The target, SecD, a preprotein translocase subunit from Burkholderiales (possibly a single domain of it): MKAEAVLPDHVNRVEIDGVSIRKGTVAAFLASARVWTDAQAAAHAREEAERDLLDTLPSLRVLGLFDVLEIRDARLRAFVDAH

The starting nanobody: EVQLVESGGGVVQPGGSLRLSCAASGFISGLNISYWYRQAAGIERELIASIDSTGITKYADSVKGRFTISRDNSENTMYLQMNSLRAEDTGLYYCVKLDVILFAIFGIPGVWGQGTLVTVSS

This is the structural model for those sequences.
């Protein structure tokens, strides 16, 4: 399916100023962060969550999330700051 | 809530020009994307042009070089200048506006206008 043929209410990503923004990317970040910080999660689940966290960062930065909010979990904050 | 009203459609001869307007009311964030879609009878809606809040524009190949999307300084009204019109440009033209903040947080899709009819006939 061509991206230009997809109606806005059916798209999962939009582009603004050259940055791709995923539908619901803030919720995706929170869900992935919950898995990433869970010591009881399976290793493969945490690895997938890490990739998913990294995928959300450009979108969150364009949205200005970290201009107004700070991550309280120190491990996650260090991870986000390093990437 | 955001409401969109298109205007400027009408009947025009091939080779002619029309300028469509889309007036928005209600609040939308400063991070947004506006679109023009069209729909001919019996065909799925086609995305033909977009402009984001930073001013970057994109066009479908079918209209590139003939159509120009723009907006006023207030971003309350956007336009589609249609030049060198052809019979295949006949259809119902919709404006759509997407609030990128609401999309990124809640997955809320774009808001659609009711459409304005463009007929290109000899």
């Amino acid at each position: 399916m061509k991206a230009e043929a997809v109606l806005p209410d059916h798209v999962n990503r939009v582009e603004i100023d050259g940055v791709s923004i995923r539908k619901g990317t803030v919720a995706a970040f929170l869900a992935s962060a919950r898995v990433w910080t869970d010591a009881q999660a399976a290793a493969h689940a945490r690895e997938e969550a890490e990739r998913d966290l990294l995928d959300t960062l450009p979108s969150l930065r364009v949205l200005g999330l970290f201009d107004v909010l700070e991550i309280r979990d120190a491990r996650l904050r260090a991870f986000v700051d390093a990437h | 809530e955001v409401q969109l009203v298109e205007s400027g459609g009408g009947v025009v001869q091939p080779g002619g020009s029309l300028r469509l307007s889309c007036a928005a009311s209600g609040f939308i964030s400063g991070l947004n994307i506006s679109y023009w879609y069209r729909q001919a009878a019996g065909i799925e809606r086609e995305l033909i042009a977009s402009i984001d809040s930073t001013g970057i524009t994109k066009y479908a190949d079918s209209v590139k070089g003939r159509f120009t999307i723009s907006r006023d300084n207030s971003e309350n009204t956007m336009y589609l200048q249609m030049n060198s019109l052809r019979a295949e440009d006949t259809g119902l033209y919709y404006c759509v506006k997407l609030d990128v903040i609401l999309f990124a947080i809640f997955g809320i899709p774009g808001v659609w206008g009711q459409g304005t009819l463009v007929t290109v006939s000899s």

The site has three parts. The target's Val6 to Asp9 loop lies against binder Tyr35, Tyr37, Arg45, Val96, Pro109 and Trp112. The target's strands offer Val14, Ile16 and Ile21 as a hydrophobic surface for the CDRs, with Glu15 and Asp17 facing CDR2. Finally, CDR3 makes backbone hydrogen bonds to target Gly24, Thr25 and Val26 at the start of a helix, close to target Leu63.

Numbering runs sequentially along each chain and follows no antibody scheme. The structures and all effects on binding come from a prediction model, so they are plausible estimates with no measurement behind them.

The first step, L31M+D52W+K58N, is predicted to impair binding. In the starting design, binder Leu31 rests on target Ile16 and Leu63, binder Asp52 hydrogen-bonds to the backbone of target Asp17, and binder Lys58 forms a salt bridge with target Glu15. The variant cannot be placed reliably, perhaps because two polar links are disturbed at once.

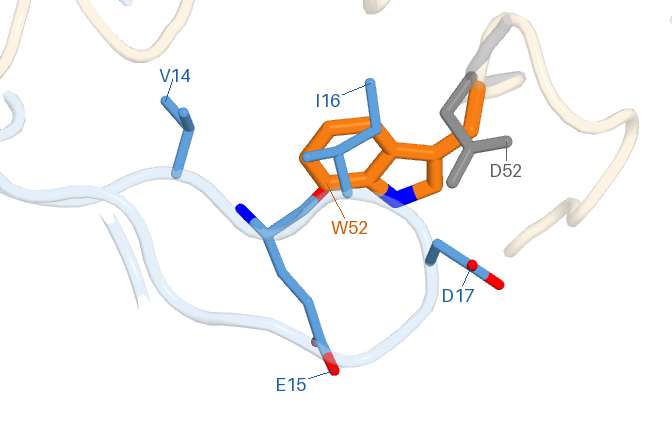
D52W, laid onto the earlier design's pose, with the old side chain in gray, the new one in orange and target Val14, Glu15, Ile16 and Asp17 in blue. Dashes in these pictures mark polar contacts in a single prediction; the text follows the consensus of the predictions, so the two can differ.

With F103V+A104H, predicted binding is weaker. Phe103 of CDR3 lies across target Arg13, Val14 and Ile21 to Lys23, while binder Ala104 bonds through its backbone to the start of the helix. Valine would cover less surface and histidine could crowd those bonds, though there is no dependable pose to check.

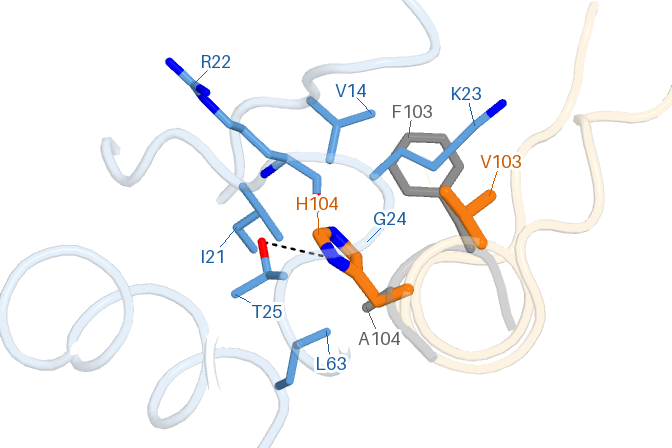
F103V and A104H beside target Val14, Ile21 to Thr25 and Leu63.

L31V+V100I is inferior by the score. It shortens the CDR1 side chain that reaches target Ile16 and Leu63 and enlarges the CDR3 one on target Ile21. Both stay aliphatic, yet the binding mode becomes uncertain, which suggests that shape matters here as well as hydrophobicity.

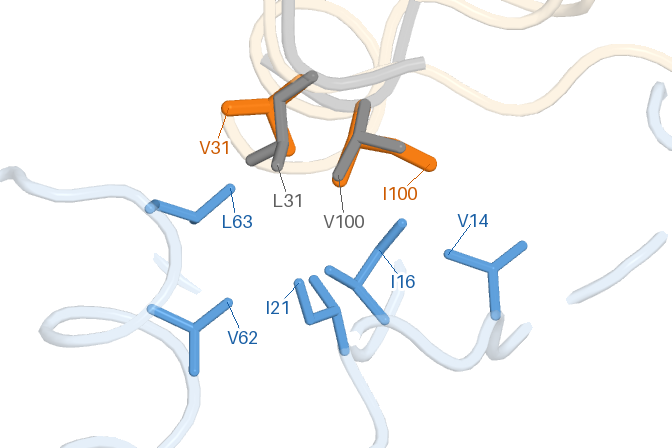
L31V and V100I with target Val14, Ile16, Ile21, Val62 and Leu63.

The modelled interaction gets much weaker with V100Y+A104Y+G107H. Three small CDR3 residues acquire rings: Val100 against target Ile21, Ala104 against target Leu63, and Gly107, which only grazes target Lys23 and Gly24. No convincing complex emerges, plausibly because the loop can no longer come close enough to make its backbone bonds.

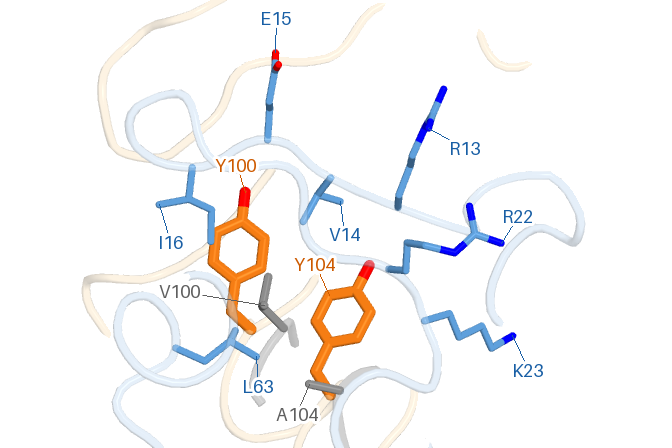
V100Y and A104Y among target Arg13 to Ile16, Arg22, Lys23 and Leu63.

Next, L31I+I101W+I108T is predicted to improve binding. Binder Ile101 hardly reaches target Leu63, whereas tryptophan lies against target Leu63 and Leu65 and hydrogen-bonds to the backbone of the former. An indole suits such a spot, offering a broad nonpolar face and an NH donor. Binder Ile31 keeps the leucine's partners, position 108 stays off the target, and binder Val100 picks up target Val14. The tryptophan is the likeliest contributor, although it is not tested alone. All three swaps carry forward into the incumbent, the best design so far.

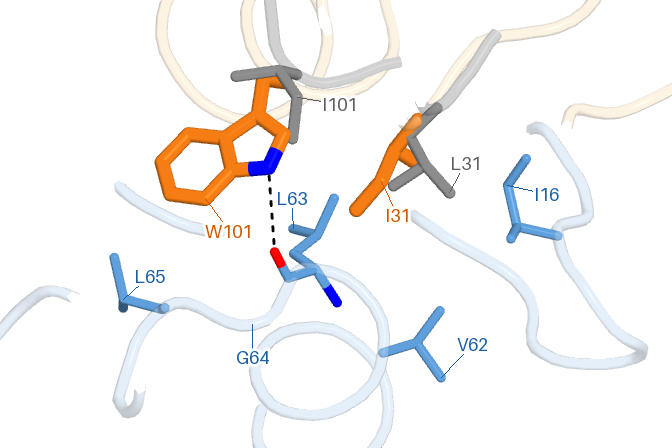
L31I and I101W with target Ile16 and Val62 to Leu65.

S53I+F103W is predicted to destabilize the complex severely. Ser53 in CDR2 only brushes target Ile16, but binder Phe103 fits against two stretches of the target, Asn12 to Val14 and Arg22 to Lys23. The larger indole may not fit there, or isoleucine may crowd CDR2; without a trustworthy pose, both remain possible.

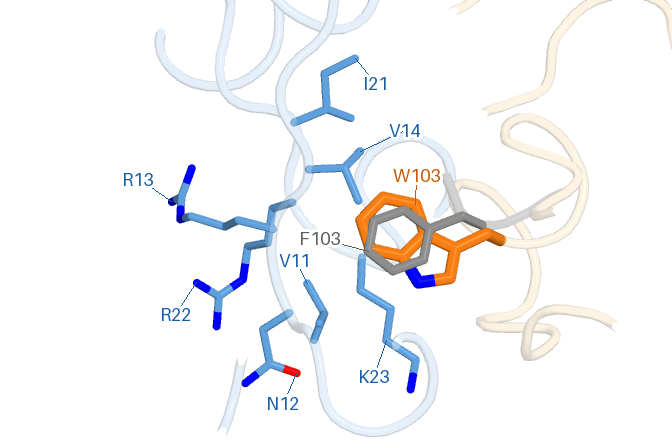
F103W against target Val11 to Val14 and Ile21 to Lys23.

After D52F+G107R, predicted binding is far weaker, and the nanobody has no settled position. Phenylalanine lacks the polar side chain with which binder Asp52 can bond to the backbone of target Asp17. The arginine brings bulk and positive charge near target Lys23, where glycine needed almost no room.

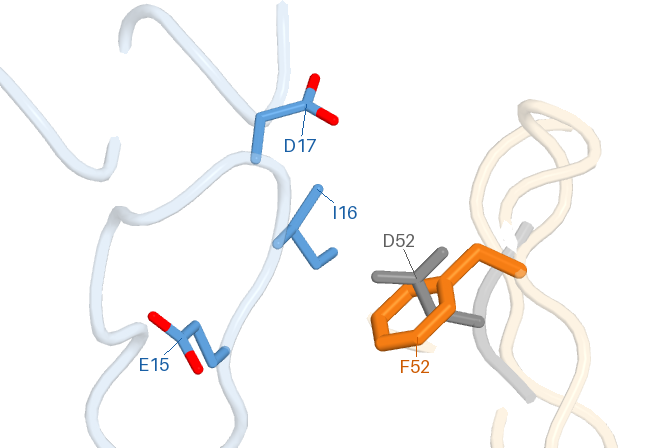
D52F next to target Glu15, Ile16 and Asp17.

D52G+V96I+G107D is far inferior by the score. It removes the CDR2 side chain lying on target Ile16, enlarges the binder valine on target Pro8, and puts an acid near target Lys23. Opposite charges might attract there, but any such benefit fails to rescue this combination, whose pose is unresolved.

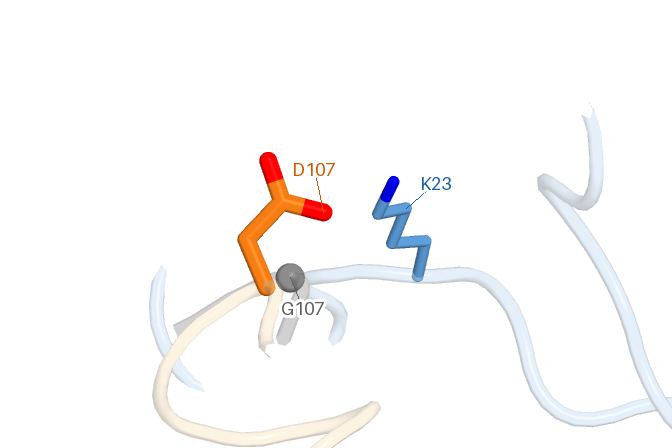
G107D near target Lys23.

For V100I+W101I+I105F, the modelled interaction gets weaker. Back at isoleucine, binder position 101 still touches target Leu63 but gives up the hydrogen bond and the contact with target Leu65. Binder Ile100 keeps target Val14 and Ile21 while losing Ile16, and binder Phe105 finds only the same target Val26. CDR2 also lets go of target Asp17. A new hydrogen bond from binder Trp112 to target Asp9 apparently does not make up for these losses.

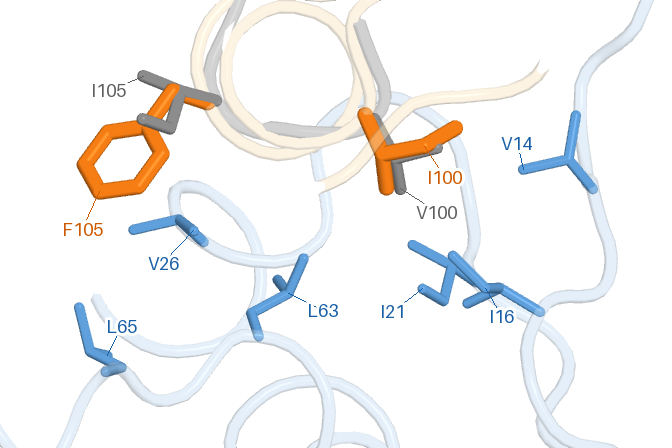
V100I and I105F with target Val14, Ile16, Ile21, Val26, Leu63 and Leu65.

I31L+D52F+G107E is predicted to impair binding greatly and yields no reliable placement. Leucine at binder position 31 already reached target Ile16 and Leu63 in the starting design. Suspicion therefore falls more on the ring replacing the polar link to target Asp17, and on the glutamate added beside target Lys23 and Gly24.

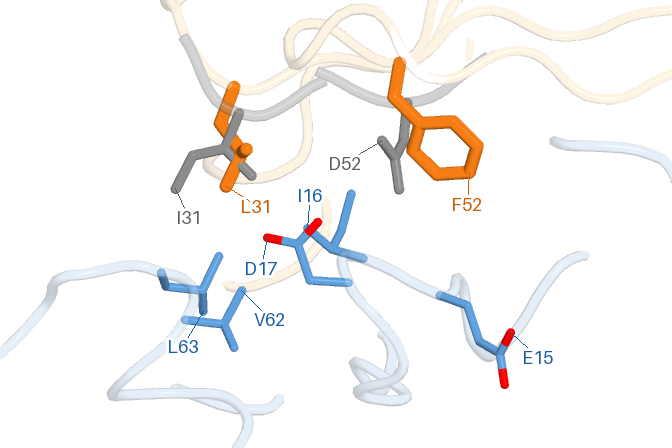
I31L and D52F with target Glu15 to Asp17, Val62 and Leu63.

Predicted binding is much weaker with F103E+G107E. Target Arg13, Arg22 and Lys23 surround binder Phe103, so acids might look complementary. But those residues also have long aliphatic stems, and together with target Val14 they can make a good seat for a ring. The loss of a defined pose is consistent with packing mattering more than charge here.

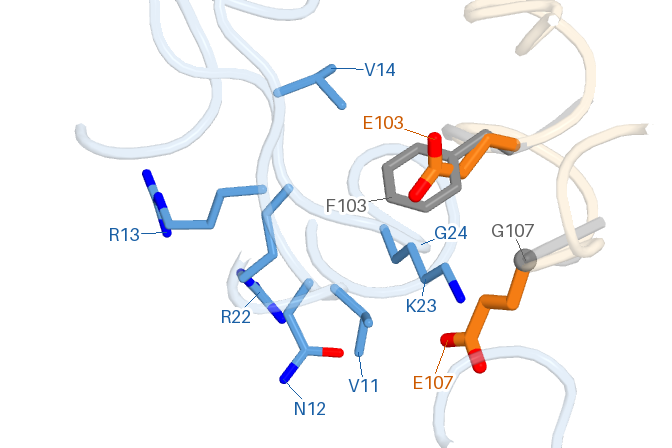
F103E and G107E beside target Val11 to Val14 and Arg22 to Gly24.

Y35A+A104V+P109D is predicted to destabilize the complex greatly. The binder loses the tyrosine ring on target Pro8, gains a branched side chain at the start of the target helix, and sets an aspartate beside target Asp9. Lost packing, crowding and repulsion are all plausible, and the uncertain structure cannot separate them.

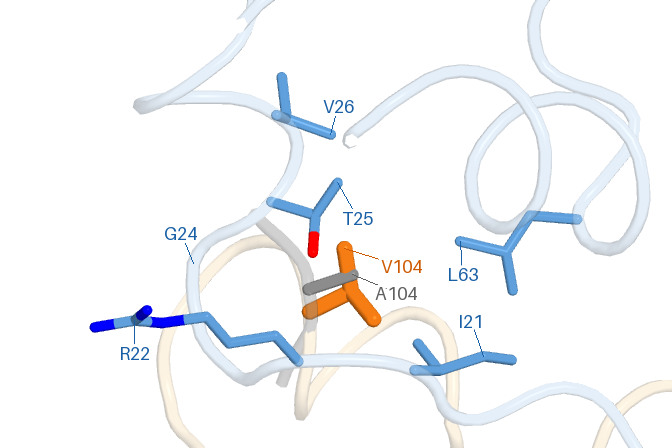
A104V with target Ile21, Arg22, Gly24 to Val26 and Leu63.

With G30R+S50K+G110P, predicted binding is stronger. Gly110 in CDR3 had no lasting contact, but proline settles against target Pro8 and Asp9 and may also stiffen the end of the loop. Binder Trp112 now touches and hydrogen-bonds to target Asp9, while binder Lys58 trades its salt bridge with target Glu15 for contact with target Met1. Binder positions 30 and 50 have no steady partner before or after, so proline offers the most direct explanation, though an unproven one. This variant becomes the incumbent.

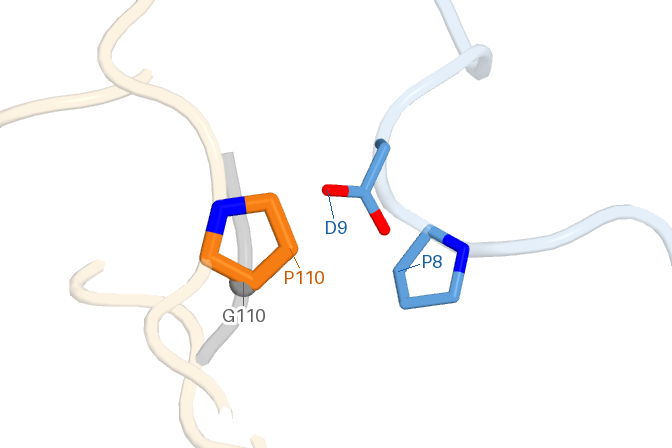
G110P against target Pro8 and Asp9.

By the score, Y35W+F103L+G107L is far inferior. The binder puts a larger ring on target Pro8, exchanges the flat Phe103 over the target's strands for a branched leucine, and adds bulk by target Lys23. No clear pose survives, so hydrophobic character alone seems insufficient across these positions.

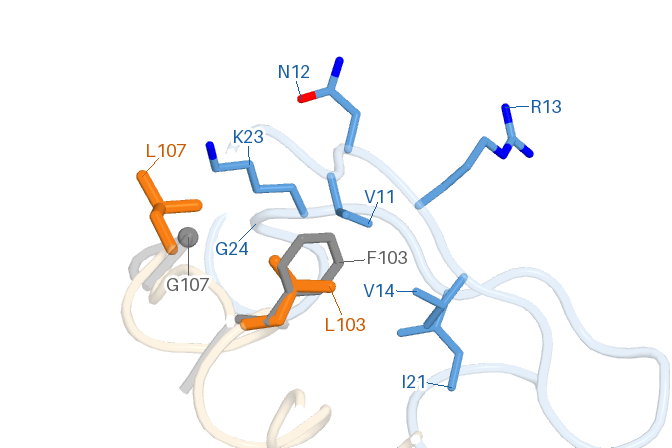
F103L and G107L with target Val11 to Val14, Ile21, Lys23 and Gly24.

I56K+K58T is predicted to stabilize the complex. Binder Ile56 was just skimming target Asp17 and binder Lys58 lay on target Met1; neither replacement makes a steady contact, and binder Val100 loses target Ile16. The contacts do not explain the gain. Moving the positive charge might suit target Glu15 and Asp17 at a distance, but that is conjecture. Both swaps join the incumbent.

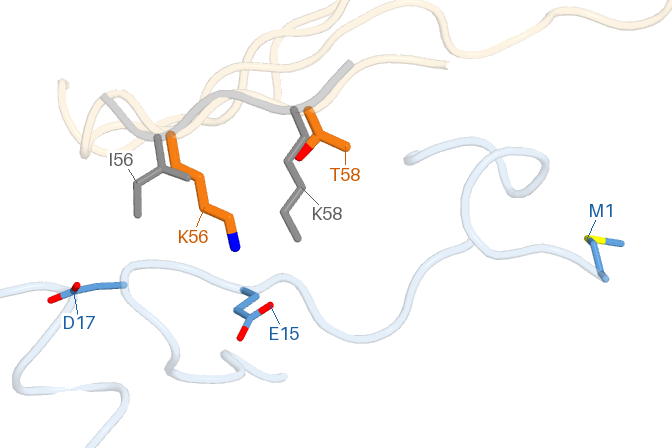
I56K and K58T near target Met1, Glu15 and Asp17.

The modelled interaction becomes far weaker with F103Y+A104T. In the incumbent, Phe103 is enclosed by target Val11 to Val14, Arg22 and Lys23, and binder Ala104 sits against target Leu63. The additions are small, a hydroxyl on one and a hydroxyl and methyl on the other, yet the pose becomes unreliable. At least one of these sites probably has little tolerance for extra volume or polarity.

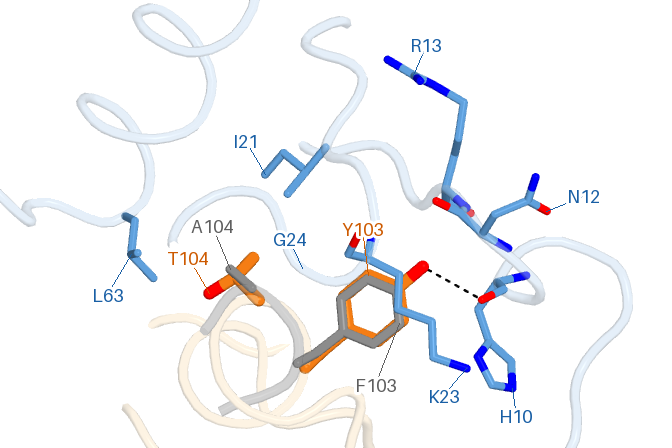
F103Y and A104T among target His10, Asn12, Arg13, Ile21, Lys23, Gly24 and Leu63.

A104I+P110R is predicted to impair binding severely, leaving no credible docking. Isoleucine may push the CDR3 backbone away from its partners, target Gly24 to Val26. Arginine could in principle pair with target Asp9, but it removes the proline ring that rests on that residue and on target Pro8.

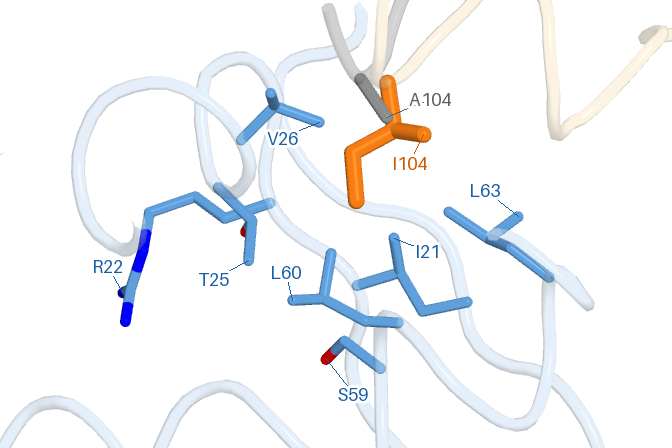
A104I with target Ile21, Arg22, Thr25, Val26, Ser59, Leu60 and Leu63.

I31V+W101Y+I105F makes predicted binding much weaker. Binder Tyr101 keeps the contact and backbone hydrogen bond with target Leu63, but misses target Leu65 and Val68, both covered by the incumbent's tryptophan. Binder Val31 and Ala104 lose target Leu63, binder Val100 shifts from target Val14 to Ile16, and binder Phe105 simply stays on target Val26. Thinner packing around target Leu63 is the likely cost, and keeping the hydrogen bond is not enough to offset it.

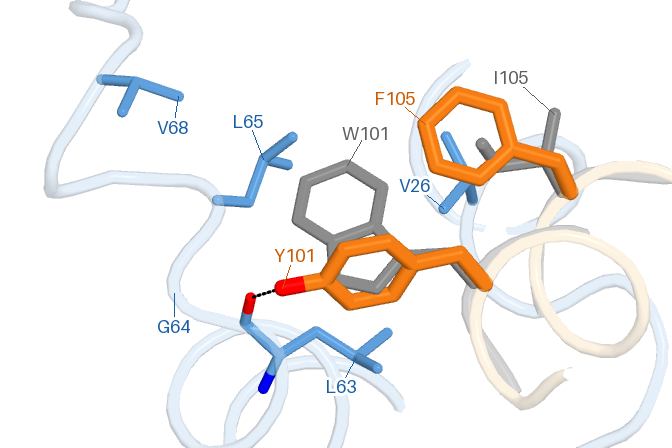
W101Y and I105F with target Val26, Leu63 to Leu65 and Val68.

F103D+I105T is far inferior by the score, and its pose is indeterminate. Aspartate is too short and polar to replace the phenyl ring across the target's strands, while threonine offers a hydroxyl to the nonpolar target Val26. Both probably erode the packing on either side of CDR3's backbone bonds.

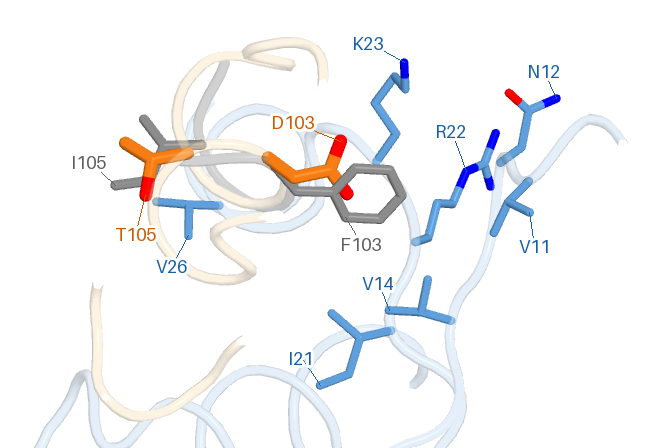
F103D and I105T beside target Val11, Asn12, Val14, Ile21 to Lys23 and Val26.

The best design overall is the incumbent carrying G30R+L31I+S50K+I56K+K58T+I101W+I108T+G110P. Its predicted binding is much stronger than that of the starting nanobody, although confidence in the modelled interface is only moderate.

Its sequence: EVQLVESGGGVVQPGGSLRLSCAASGFISRINISYWYRQAAGIERELIAKIDSTGKTTYADSVKGRFTISRDNSENTMYLQMNSLRAEDTGLYYCVKLDVWLFAIFGTPPVWGQGTLVTVSS

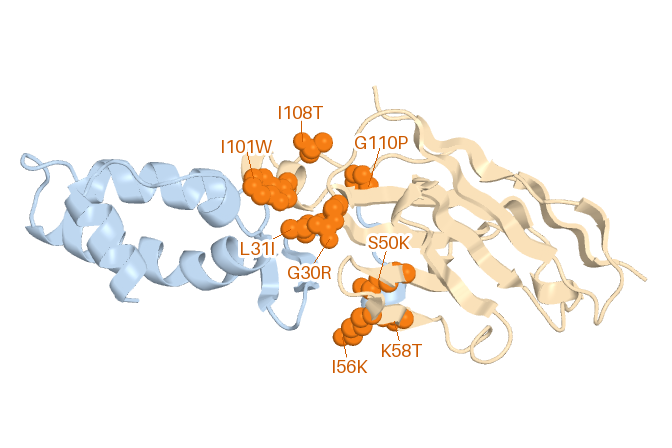
The whole final complex, with the target in pale blue, the binder in pale orange and the side chains that differ from the start as orange spheres.

Against this target, the predictions favor a CDR3 that lays its backbone against target Gly24 to Val26 and surrounds those bonds with closely fitting nonpolar groups. On the binder, that means a plain phenyl ring at 103, a small alanine at 104, and aliphatic side chains at 100 and 105. Tryptophan at 101 extends the interface over target Leu63, Leu65 and Val68, with binder Ile31 also bearing on target Leu63. Binder Ile33 and Asp52 cover the strand carrying target Val14 and Ile16, while binder Tyr35, Tyr37, Arg45, Pro110 and Trp112 cradle target Leu7 to Asp9, mostly with rings. The starting salt bridge to target Glu15 appears dispensable.

The predictions disfavor designs that replace binder Phe103 or Asp52, enlarge Ala104, shrink Trp101 or give Gly107 a side chain, including those that offer acids to the target's basic patch. Those swaps always came with others, so each warning rests on a recurring pattern and no isolated effect. The favored approach is to preserve the snug center of CDR3 and add well-shaped packing at its edges.